Nanobody variants against a Kutzneria helix-turn-helix domain protein

The target was a helix-turn-helix domain protein from Kutzneria, and the sequence used may be one domain of it. Proteins with this fold commonly bind DNA. The binder was a nanobody, a single antibody domain that meets its target mainly through three loops, CDR1, CDR2 and CDR3. Residues of both proteins are numbered sequentially along the chains shown here.

Target sequence: MHESRDTESATFGALADPSRRAVLRLLSEHPELTASQIAAGFHHIGRTAVSTHLRILREAGLVQERRQGRFRLYSLRTRPVEEAVTVLSRLVTTHRHQPHHRVEQPIRLTGG

Starting nanobody sequence: EVQLVESGGGLVQAGGSLRLSCVASGIISSDNMMAWYRQPPGNERDWVATIVDDKASYADSVKGRFTVSRDNAKNTLYLQMNSLEPEDTATYYCWDYDNMIWGQGTLVTVSS

This is the structural model for those sequences.
């Protein structure tokens, strides 16, 4: 489906940046963090860059934002991450089930 | 060095009430952002409620039934749980956003 392919592309596009992956790693270690706490974890990146990364991640569905008083809280959305893992895992699983090259082709050697 | 200790969990019948406490062993700011999370058996930790500046937010599943409050003089966070349902069965944890620490948890079991 067109939307499914666009969603997958947005997810992997968001994941391509090492800073965005580092933000996701930090969020995986905590239930929620404020933008200031996230920025504090990345002293080499300015606050504007962190805000831009958070927007990209939010638009890709990988983080969610909620307001609590004067604070904005960010958390990891696990379902889109699980979906991305499934896409990559399927490539490995499909390749491993191909009867070719390796000694792991016993069907051809024993039953064949 | 701050430590959090939850207490007040136990076995209760559906429709009943419990009050959980989370006592901080070190000195914390009375305005710290604090939360209750819960982890049902075999599941991920879920957000329950957050309080900062005496303003509270609640997960939809507990609104109207649970009330979070704090006693700053005792460094204690409370969760009053009313109209308990079996789905509320979980280990309940307090979380201190500012110090980024969890308590050890207190088990609540709601029987039908």
């Amino acid at each position: 489906m067109h939307e499914s392919r666009d969603t997958e592309s947005a997810t992997f596009g968001a994941l391509a940046d090492p800073s965005r992956r580092a933000v996701l790693r930090l969020l995986s270690e905590h239930p929620e963090l404020t933008a200031s706490q996230i920025a504090a974890g990345f002293h080499h990146i300015g606050r504007t860059a962190v805000s831009t990364h958070l927007r990209i991640l939010r638009e890709a569905g990988l983080v969610q934002e909620r307001r609590q008083g004067r604070f904005r809280l960010y958390s990891l959305r696990t379902r889109p991450v699980e979906e991305a893992v499934t896409v990559l895992s399927r490539l490995v699983t499909t390749h491993r089930h191909q009867p070719h090259h390796r000694v792991e082709q016993p069907i051809r050697l024993t039953g064949g | 060095e701050v430590q959090l200790v939850e207490s007040g969990g136990g076995l209760v019948q559906a429709g009943g009430s419990l009050r959980l406490s989370c006592v901080a062993s070190g000195i914390i700011s009375s305005d710290n952002m604090m939360a209750w999370y819960r982890q049902p058996p075999g599941n991920e930790r879920d957000w329950v409620a957050t309080i900062v500046d005496d303003k509270a937010s609640y997960a939809d599943s507990v609104k109207g039934r649970f009330t979070v409050s704090r006693d700053n003089a005792k460094n204690t966070l409370y969760l009053q749980m009313n109209s308990l349902e079996p789905e509320d069965t979980a280990t309940y944890y307090c979380w201190d956003y500012d110090n980024m620490i969890w308590g050890q948890g207190t088990l609540v079991t709601v029987s039908s």

All structures and effects described here were computed, from models of the complex and their interfaces; none was measured in an experiment.

In the starting model, the nanobody sat on a patch made of two target strands (R66, Q68, F71 and L73), the loop joining them (G69 and R70), a second loop running from H30 to T34, and the helix residue Q37. CDR2 lay along the strands. There T50 hydrogen-bonded to R66 and packed against Q68, V52 packed against Q68 and F71, D53 formed a salt bridge with R70, and S57 hydrogen-bonded to Q68. M33 of CDR1 rested on F71 and L73. CDR3 covered the other side: W95 packed against P31, M100 against H30 and L33, and Y97 hydrogen-bonded to E32 and R66 while also touching L73 and Q37. Three framework residues completed the contact, with Y37 and W102 at P31 and W47 at R66. This was the first working design.

The first variant carried D53R. D53, in CDR2, made the salt bridge with the target's R70. The variant was predicted to bind much more weakly, and the working design stayed as it was. The model gave no reliable placement for R53. The likely problem was charge, since an arginine facing R70 would replace attraction with repulsion.

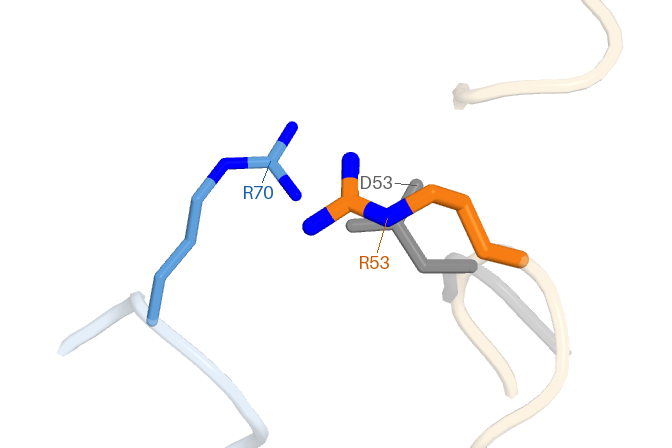
D53R laid onto the earlier design's pose, with the old side chain in gray, the new one in orange and the target's R70 in blue. The close-ups each come from a single predicted structure, whose polar contacts are dashed; some don't hold up in repeat predictions, and the text doesn't count them.

The same position was then changed to a small, uncharged residue, D53T, again removing the partner of R70. This mutation was predicted to be deleterious, though less severely than the arginine, and it was not kept. The position of T53 could not be modelled with confidence. Threonine is polar but has no charge to offer R70, which probably explains the loss.

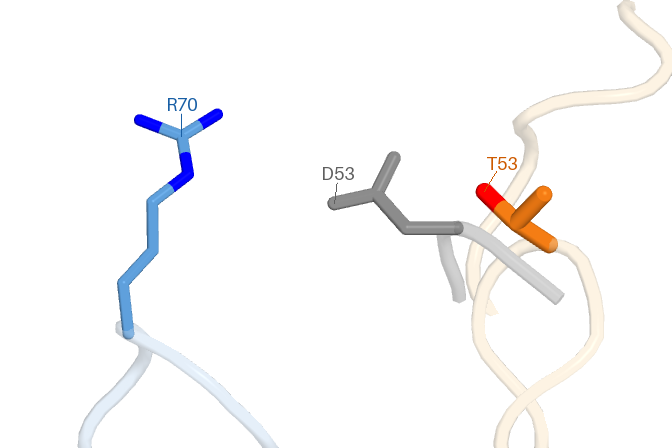
D53T, shown with the target's R70.

The next variant combined T50G in CDR2 with Y97E in CDR3. T50 hydrogen-bonded to R66 and packed against Q68. Y97 was the busiest residue of CDR3, with hydrogen bonds to E32 and R66, packing on E32 and L73, and a hydrogen bond from its backbone to Q37. Together the changes were predicted to weaken binding greatly, so both were dropped. Neither new residue had a trustworthy pose. Glutamate would bring a negative charge close to the target's E32 and lose the aromatic ring, a plausible cause, but the pair was not separated and the share of T50G is unknown.

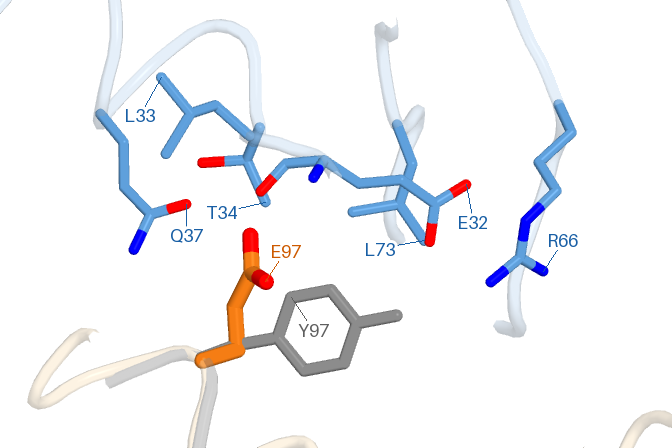
Y97E laid onto the earlier design's pose, with the target's E32, L33, T34, Q37, R66 and L73.

K55Q came next. K55, in CDR2, touched the target only through its own backbone, which hydrogen-bonded to Q68. The variant was predicted to bind more tightly and became the working design. Q55 kept the backbone bond, and its side chain added a hydrogen bond to the backbone of G69. Elsewhere, M33 now also packed against Q68, and S57 gained a hydrogen bond to R66. A neutral polar side chain probably suits this stretch better than a lysine, whose positive charge would lie in the neighborhood of R66 and R70.

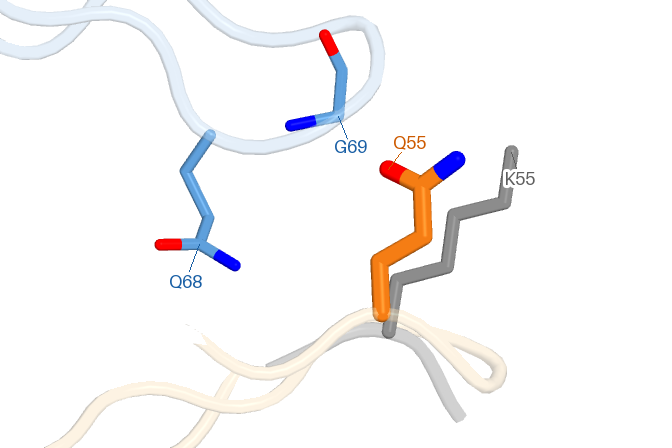
K55Q, shown with the target's Q68 and G69.

I51L was tried on that design. I51, in CDR2, made only marginal contact with Q68. Even so, the mutation was predicted to be deleterious, and I51 was retained. L51 had no lasting contact with the target, and M33 lost its packing on Q68. Leucine is as greasy as isoleucine and about the same size, so the difference may lie in shape and in how the loop is supported, but the contacts alone do not settle it.

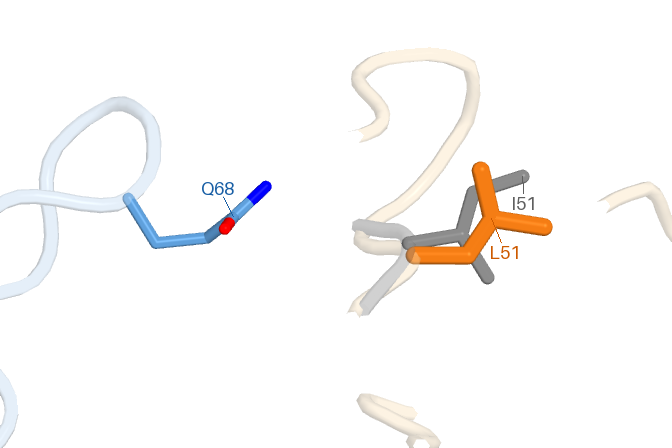
I51L, shown with the target's Q68.

V52E changed the neighboring residue. V52 packed against Q68 and F71 in the middle of the CDR2 contact. Predicted binding fell sharply, and the working design was left unchanged. E52 could not be placed with confidence. A charged side chain is a poor replacement for a small greasy one against the ring of F71, which is the likely reason.

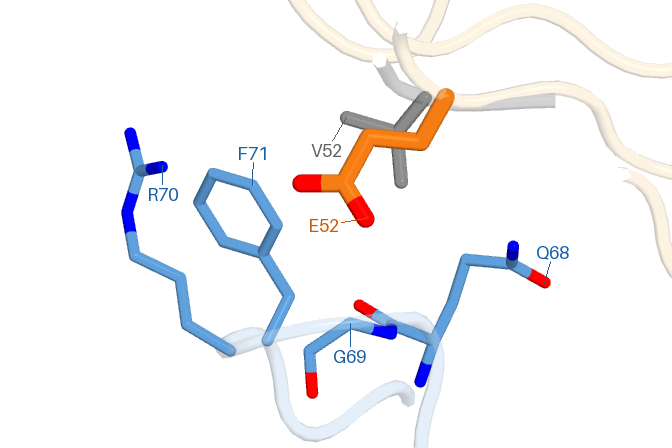
V52E, shown with the target's Q68, G69, R70 and F71.

Another pair followed, M33E in CDR1 with Y97G in CDR3. M33 packed against Q68, F71 and L73, while Y97 held its contacts with E32, R66, L73 and Q37. This variant was predicted to bind much more weakly, and neither mutation was carried forward. No dependable pose emerged for either residue. The pair put a charge where a greasy side chain had been and removed a large aromatic one, and both probably hurt, but their effects cannot be told apart here.

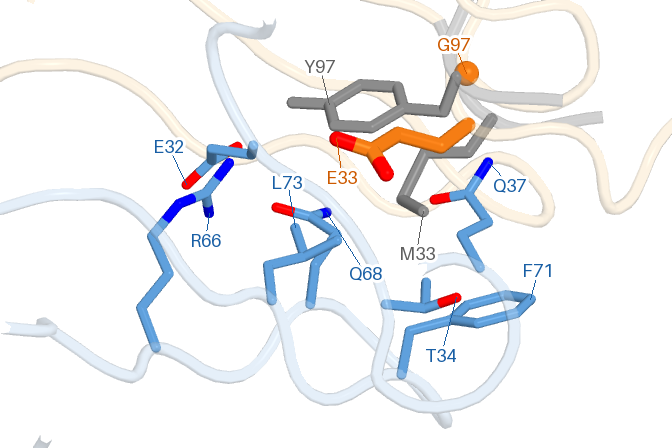
M33E and Y97G laid onto the earlier design's pose, with the target's E32, T34, Q37, R66, Q68, F71 and L73.

M100F altered the tip of the CDR3 contact. In the working design M100 packed against H30. The mutation was predicted to be beneficial, and the working design now carried both K55Q and M100F. F100 packed against H30, L33 and Q37, although M33 gave up its contact with Q68. The broader reach of the aromatic ring is a reasonable explanation for the gain.

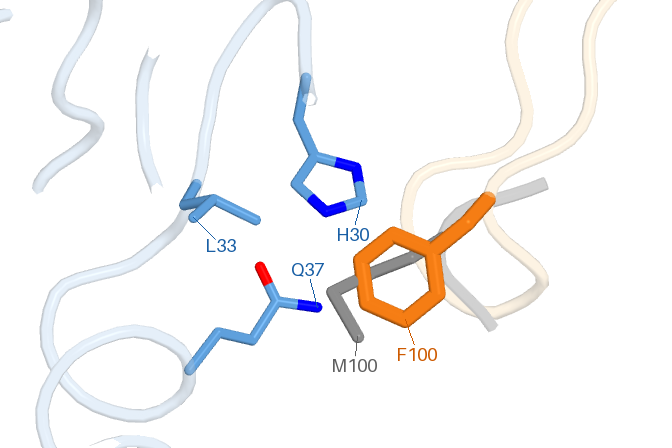
M100F, shown with the target's H30, L33 and Q37.

I51L was then tested again, now in the presence of F100. I51 still only grazed Q68. This time the variant was predicted to bind far more weakly, a larger loss than before, and isoleucine stayed. As before, L51 had no stable target contact. So slight a change in direct contact cannot account for a loss of this size; an indirect effect on the shape of CDR2 is possible but was not shown.

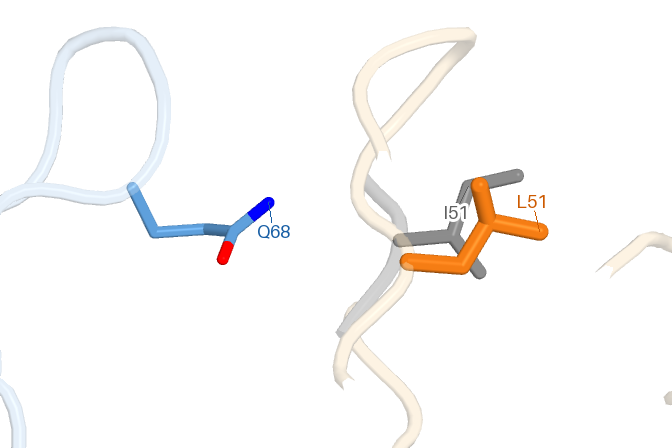
I51L in the design carrying F100, shown with the target's Q68.

D53N offered a cleaner test of the salt bridge between D53 and the target's R70, because asparagine is nearly the same size as aspartate but uncharged. The mutation was predicted to be strongly deleterious, and D53 was kept. N53 made no steady contact with the target. With size almost constant, the missing negative charge is the most likely cause.

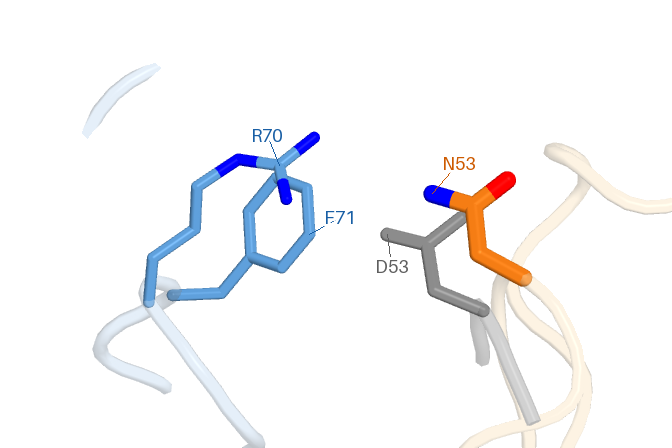
D53N, shown with the target's R70 and F71.

The following variant joined D54G and S57T, both in CDR2. D54 had no steady contact with the target, whereas S57 hydrogen-bonded to R66 and Q68. The pair was predicted to be neutral, and the working design was not changed. G54 remained out of contact, and T57 kept both hydrogen bonds while also packing against Q68. Threonine shares serine's hydroxyl group, which fits the preserved bonds.

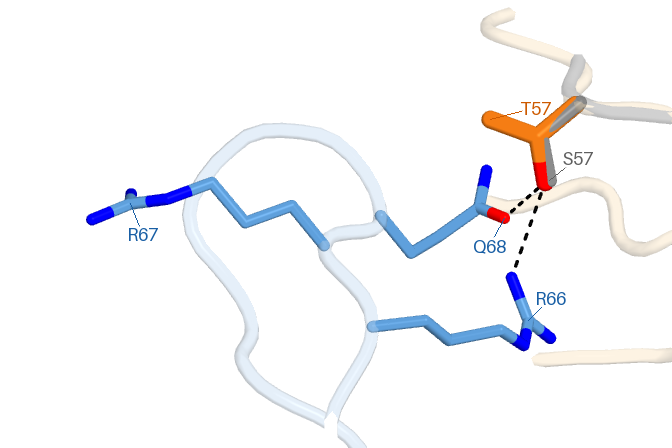
S57T, shown with the target's R66, R67 and Q68.

M33L in CDR1 was paired with D98N in CDR3. M33 packed against F71 and L73, and D98 had no steady contact. The variant was predicted to bind more weakly, so the earlier residues remained. L33 kept the contacts with F71 and L73, and N98 came only just within reach of Q37. These contacts do not explain the loss, and it cannot be assigned to either mutation.

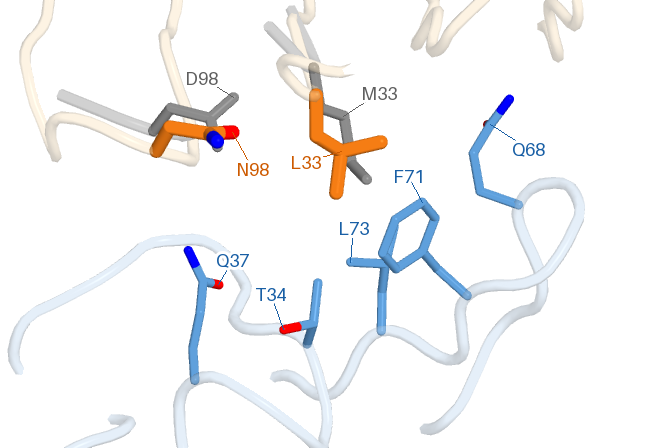
M33L and D98N, shown with the target's T34, Q37, Q68, F71 and L73.

V52I was combined with F100S. V52 packed against Q68 and F71; F100 packed against H30, L33 and Q37. A large drop in binding was predicted, and neither mutation was adopted. I52 kept both of valine's contacts, but S100 retained only a faint touch on H30. M33 exchanged L73 for T34, and S57 lost its hydrogen bonds to R66 and Q68, packing against Q68 instead. Serine is too small and polar to replace the phenylalanine contacts, which may be the main cause, though the larger side chain at 52 could have contributed.

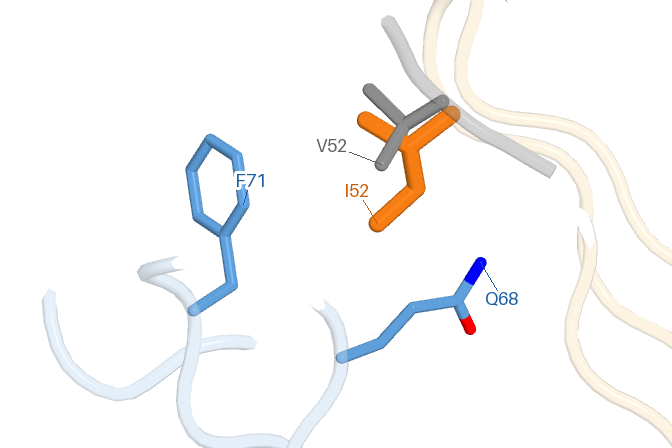
V52I, shown with the target's Q68 and F71.

D53L and F100Y were introduced together, replacing the salt bridge partner of R70 and the aromatic residue on H30, L33 and Q37. The outcome was again predicted to be much weaker binding, and the working design stood. Neither L53 nor Y100 could be positioned reliably. Leucine has no charge for R70, in line with the other losses at position 53; whether tyrosine helped or hurt is unknown.

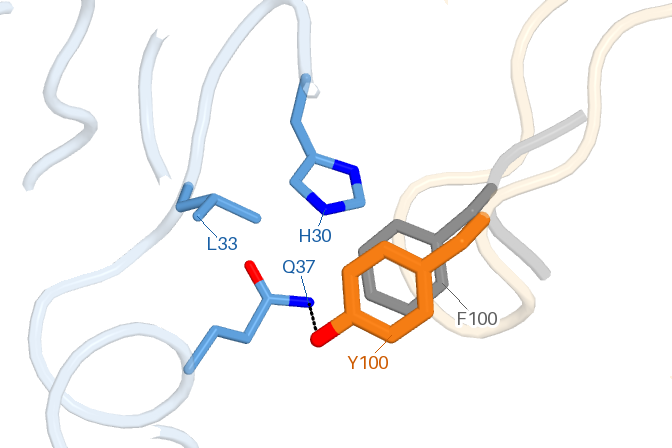
F100Y, shown with the target's H30, L33 and Q37.

Q55D and F100L then changed both positions that already differed from the start. The backbone of Q55 hydrogen-bonded to Q68, and F100 packed against H30, L33 and Q37. The pair was predicted to be beneficial and was carried forward, so the working design now had D55 and L100. D55 kept the backbone bond to Q68, hydrogen-bonded through its side chain to the backbone of G69, and packed against G69. L100 touched only H30, while W95 gained packing on H30. A negative charge at 55 may suit a region containing R66 and R70, but the pair does not show which mutation brought the gain.

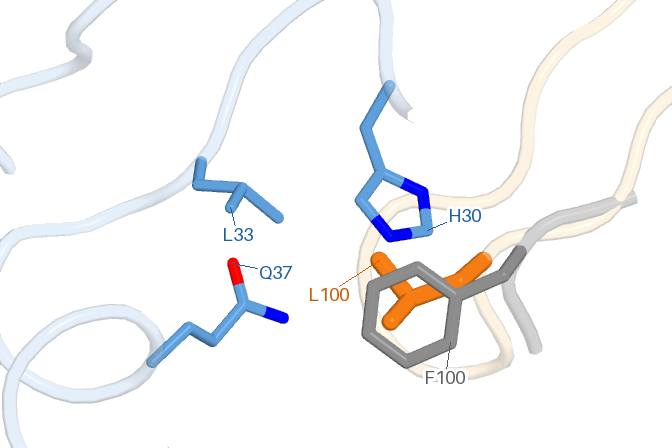
F100L, shown with the target's H30, L33 and Q37.

S57T was next tried alone. S57 hydrogen-bonded to R66 and Q68. Predicted binding was essentially unchanged, and serine was kept. T57 held both bonds and packed against Q68, while the backbone of T50 gained a hydrogen bond to Q68. The shared hydroxyl again seems to be what matters, with the extra methyl group adding little.

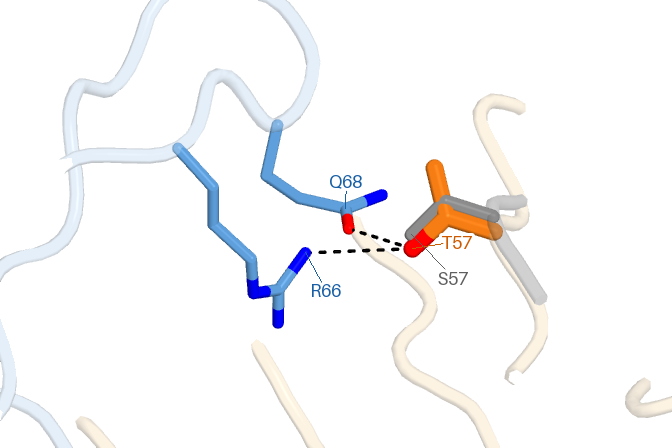
S57T in the design carrying D55 and L100, shown with the target's R66 and Q68.

W95N replaced the CDR3 tryptophan that packed against H30 and P31. The mutation was predicted to be severely deleterious, and W95 remained. N95 had no reliable pose. A small polar side chain cannot supply the broad aromatic surface that tryptophan laid against the proline and histidine, a likely reason for the loss.

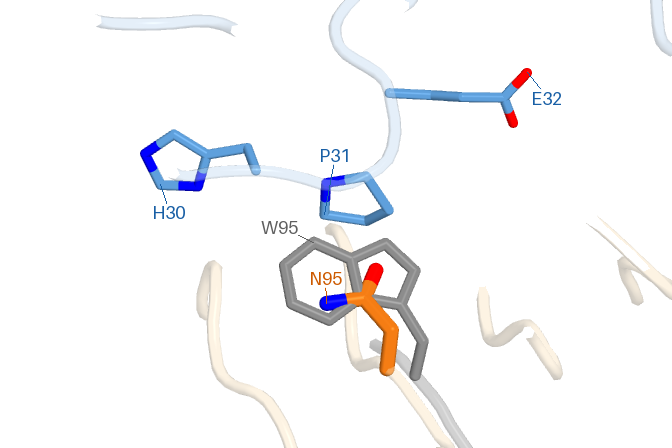
W95N, shown with the target's H30, P31 and E32.

V52G was paired with L100F. V52 packed against Q68 and F71, and L100 packed against H30. The variant was predicted to bind more weakly and was set aside. F100 regained L33 and Q37 alongside H30, but G52 only skimmed Q68, D55 lost its packing on G69, and W95 lost H30. The missing side chain at 52 is a plausible cause, though the return to phenylalanine cannot be excluded.

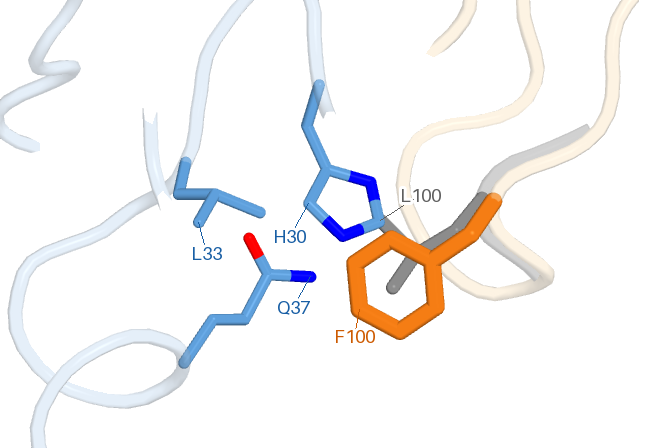
L100F, shown with the target's H30, L33 and Q37.

The best design overall was therefore the starting nanobody with K55D and M100L.

Final nanobody sequence: EVQLVESGGGLVQAGGSLRLSCVASGIISSDNMMAWYRQPPGNERDWVATIVDDDASYADSVKGRFTVSRDNAKNTLYLQMNSLEPEDTATYYCWDYDNLIWGQGTLVTVSS

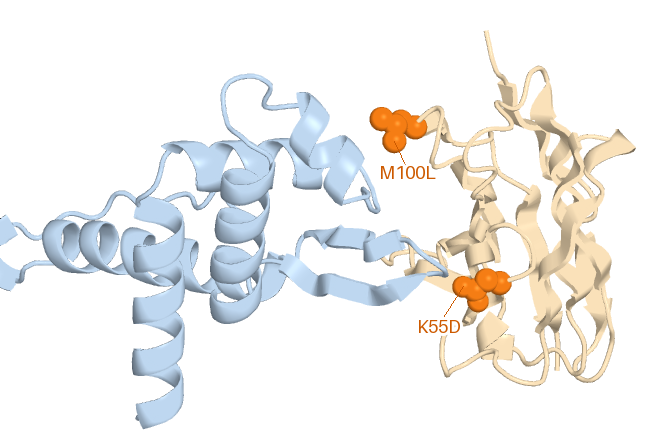
The whole final complex, with the target in pale blue, the binder in pale orange and the side chains that differ from the start as orange spheres.

It was predicted to bind far more tightly than the starting design, with moderate confidence in the modelled interface. In that model the salt bridge to R70 came from D31 of CDR1, and D53 was no longer among the contacts. The variants at 53 all preceded this design, so the importance of D53 within it is less certain.

For this target, the predictions favor a binder with acidic residues near R70: arginine, threonine and asparagine each failed alone at position 53, and leucine failed as part of a pair. Position 55 is best without lysine; glutamine helped alone, and aspartate helped alongside a second change. Position 52 favors a small greasy side chain against Q68 and F71. Glutamate there was clearly harmful, while glycine and isoleucine were seen only in losing pairs. Isoleucine should stay at 51, despite its slight contact. Position 95 needs a broad aromatic residue for H30 and P31, and 100 a greasy one for H30, with phenylalanine better than methionine but its ranking against leucine unresolved. M33 and Y97 are best kept, although their replacements were tested only in pairs. Serine and threonine serve equally well at 57, where the hydroxyl can meet R66 and Q68. Above all, the predictions advise against positive charge facing R70, and against charged or small polar side chains where the binder rests on F71, P31 and H30.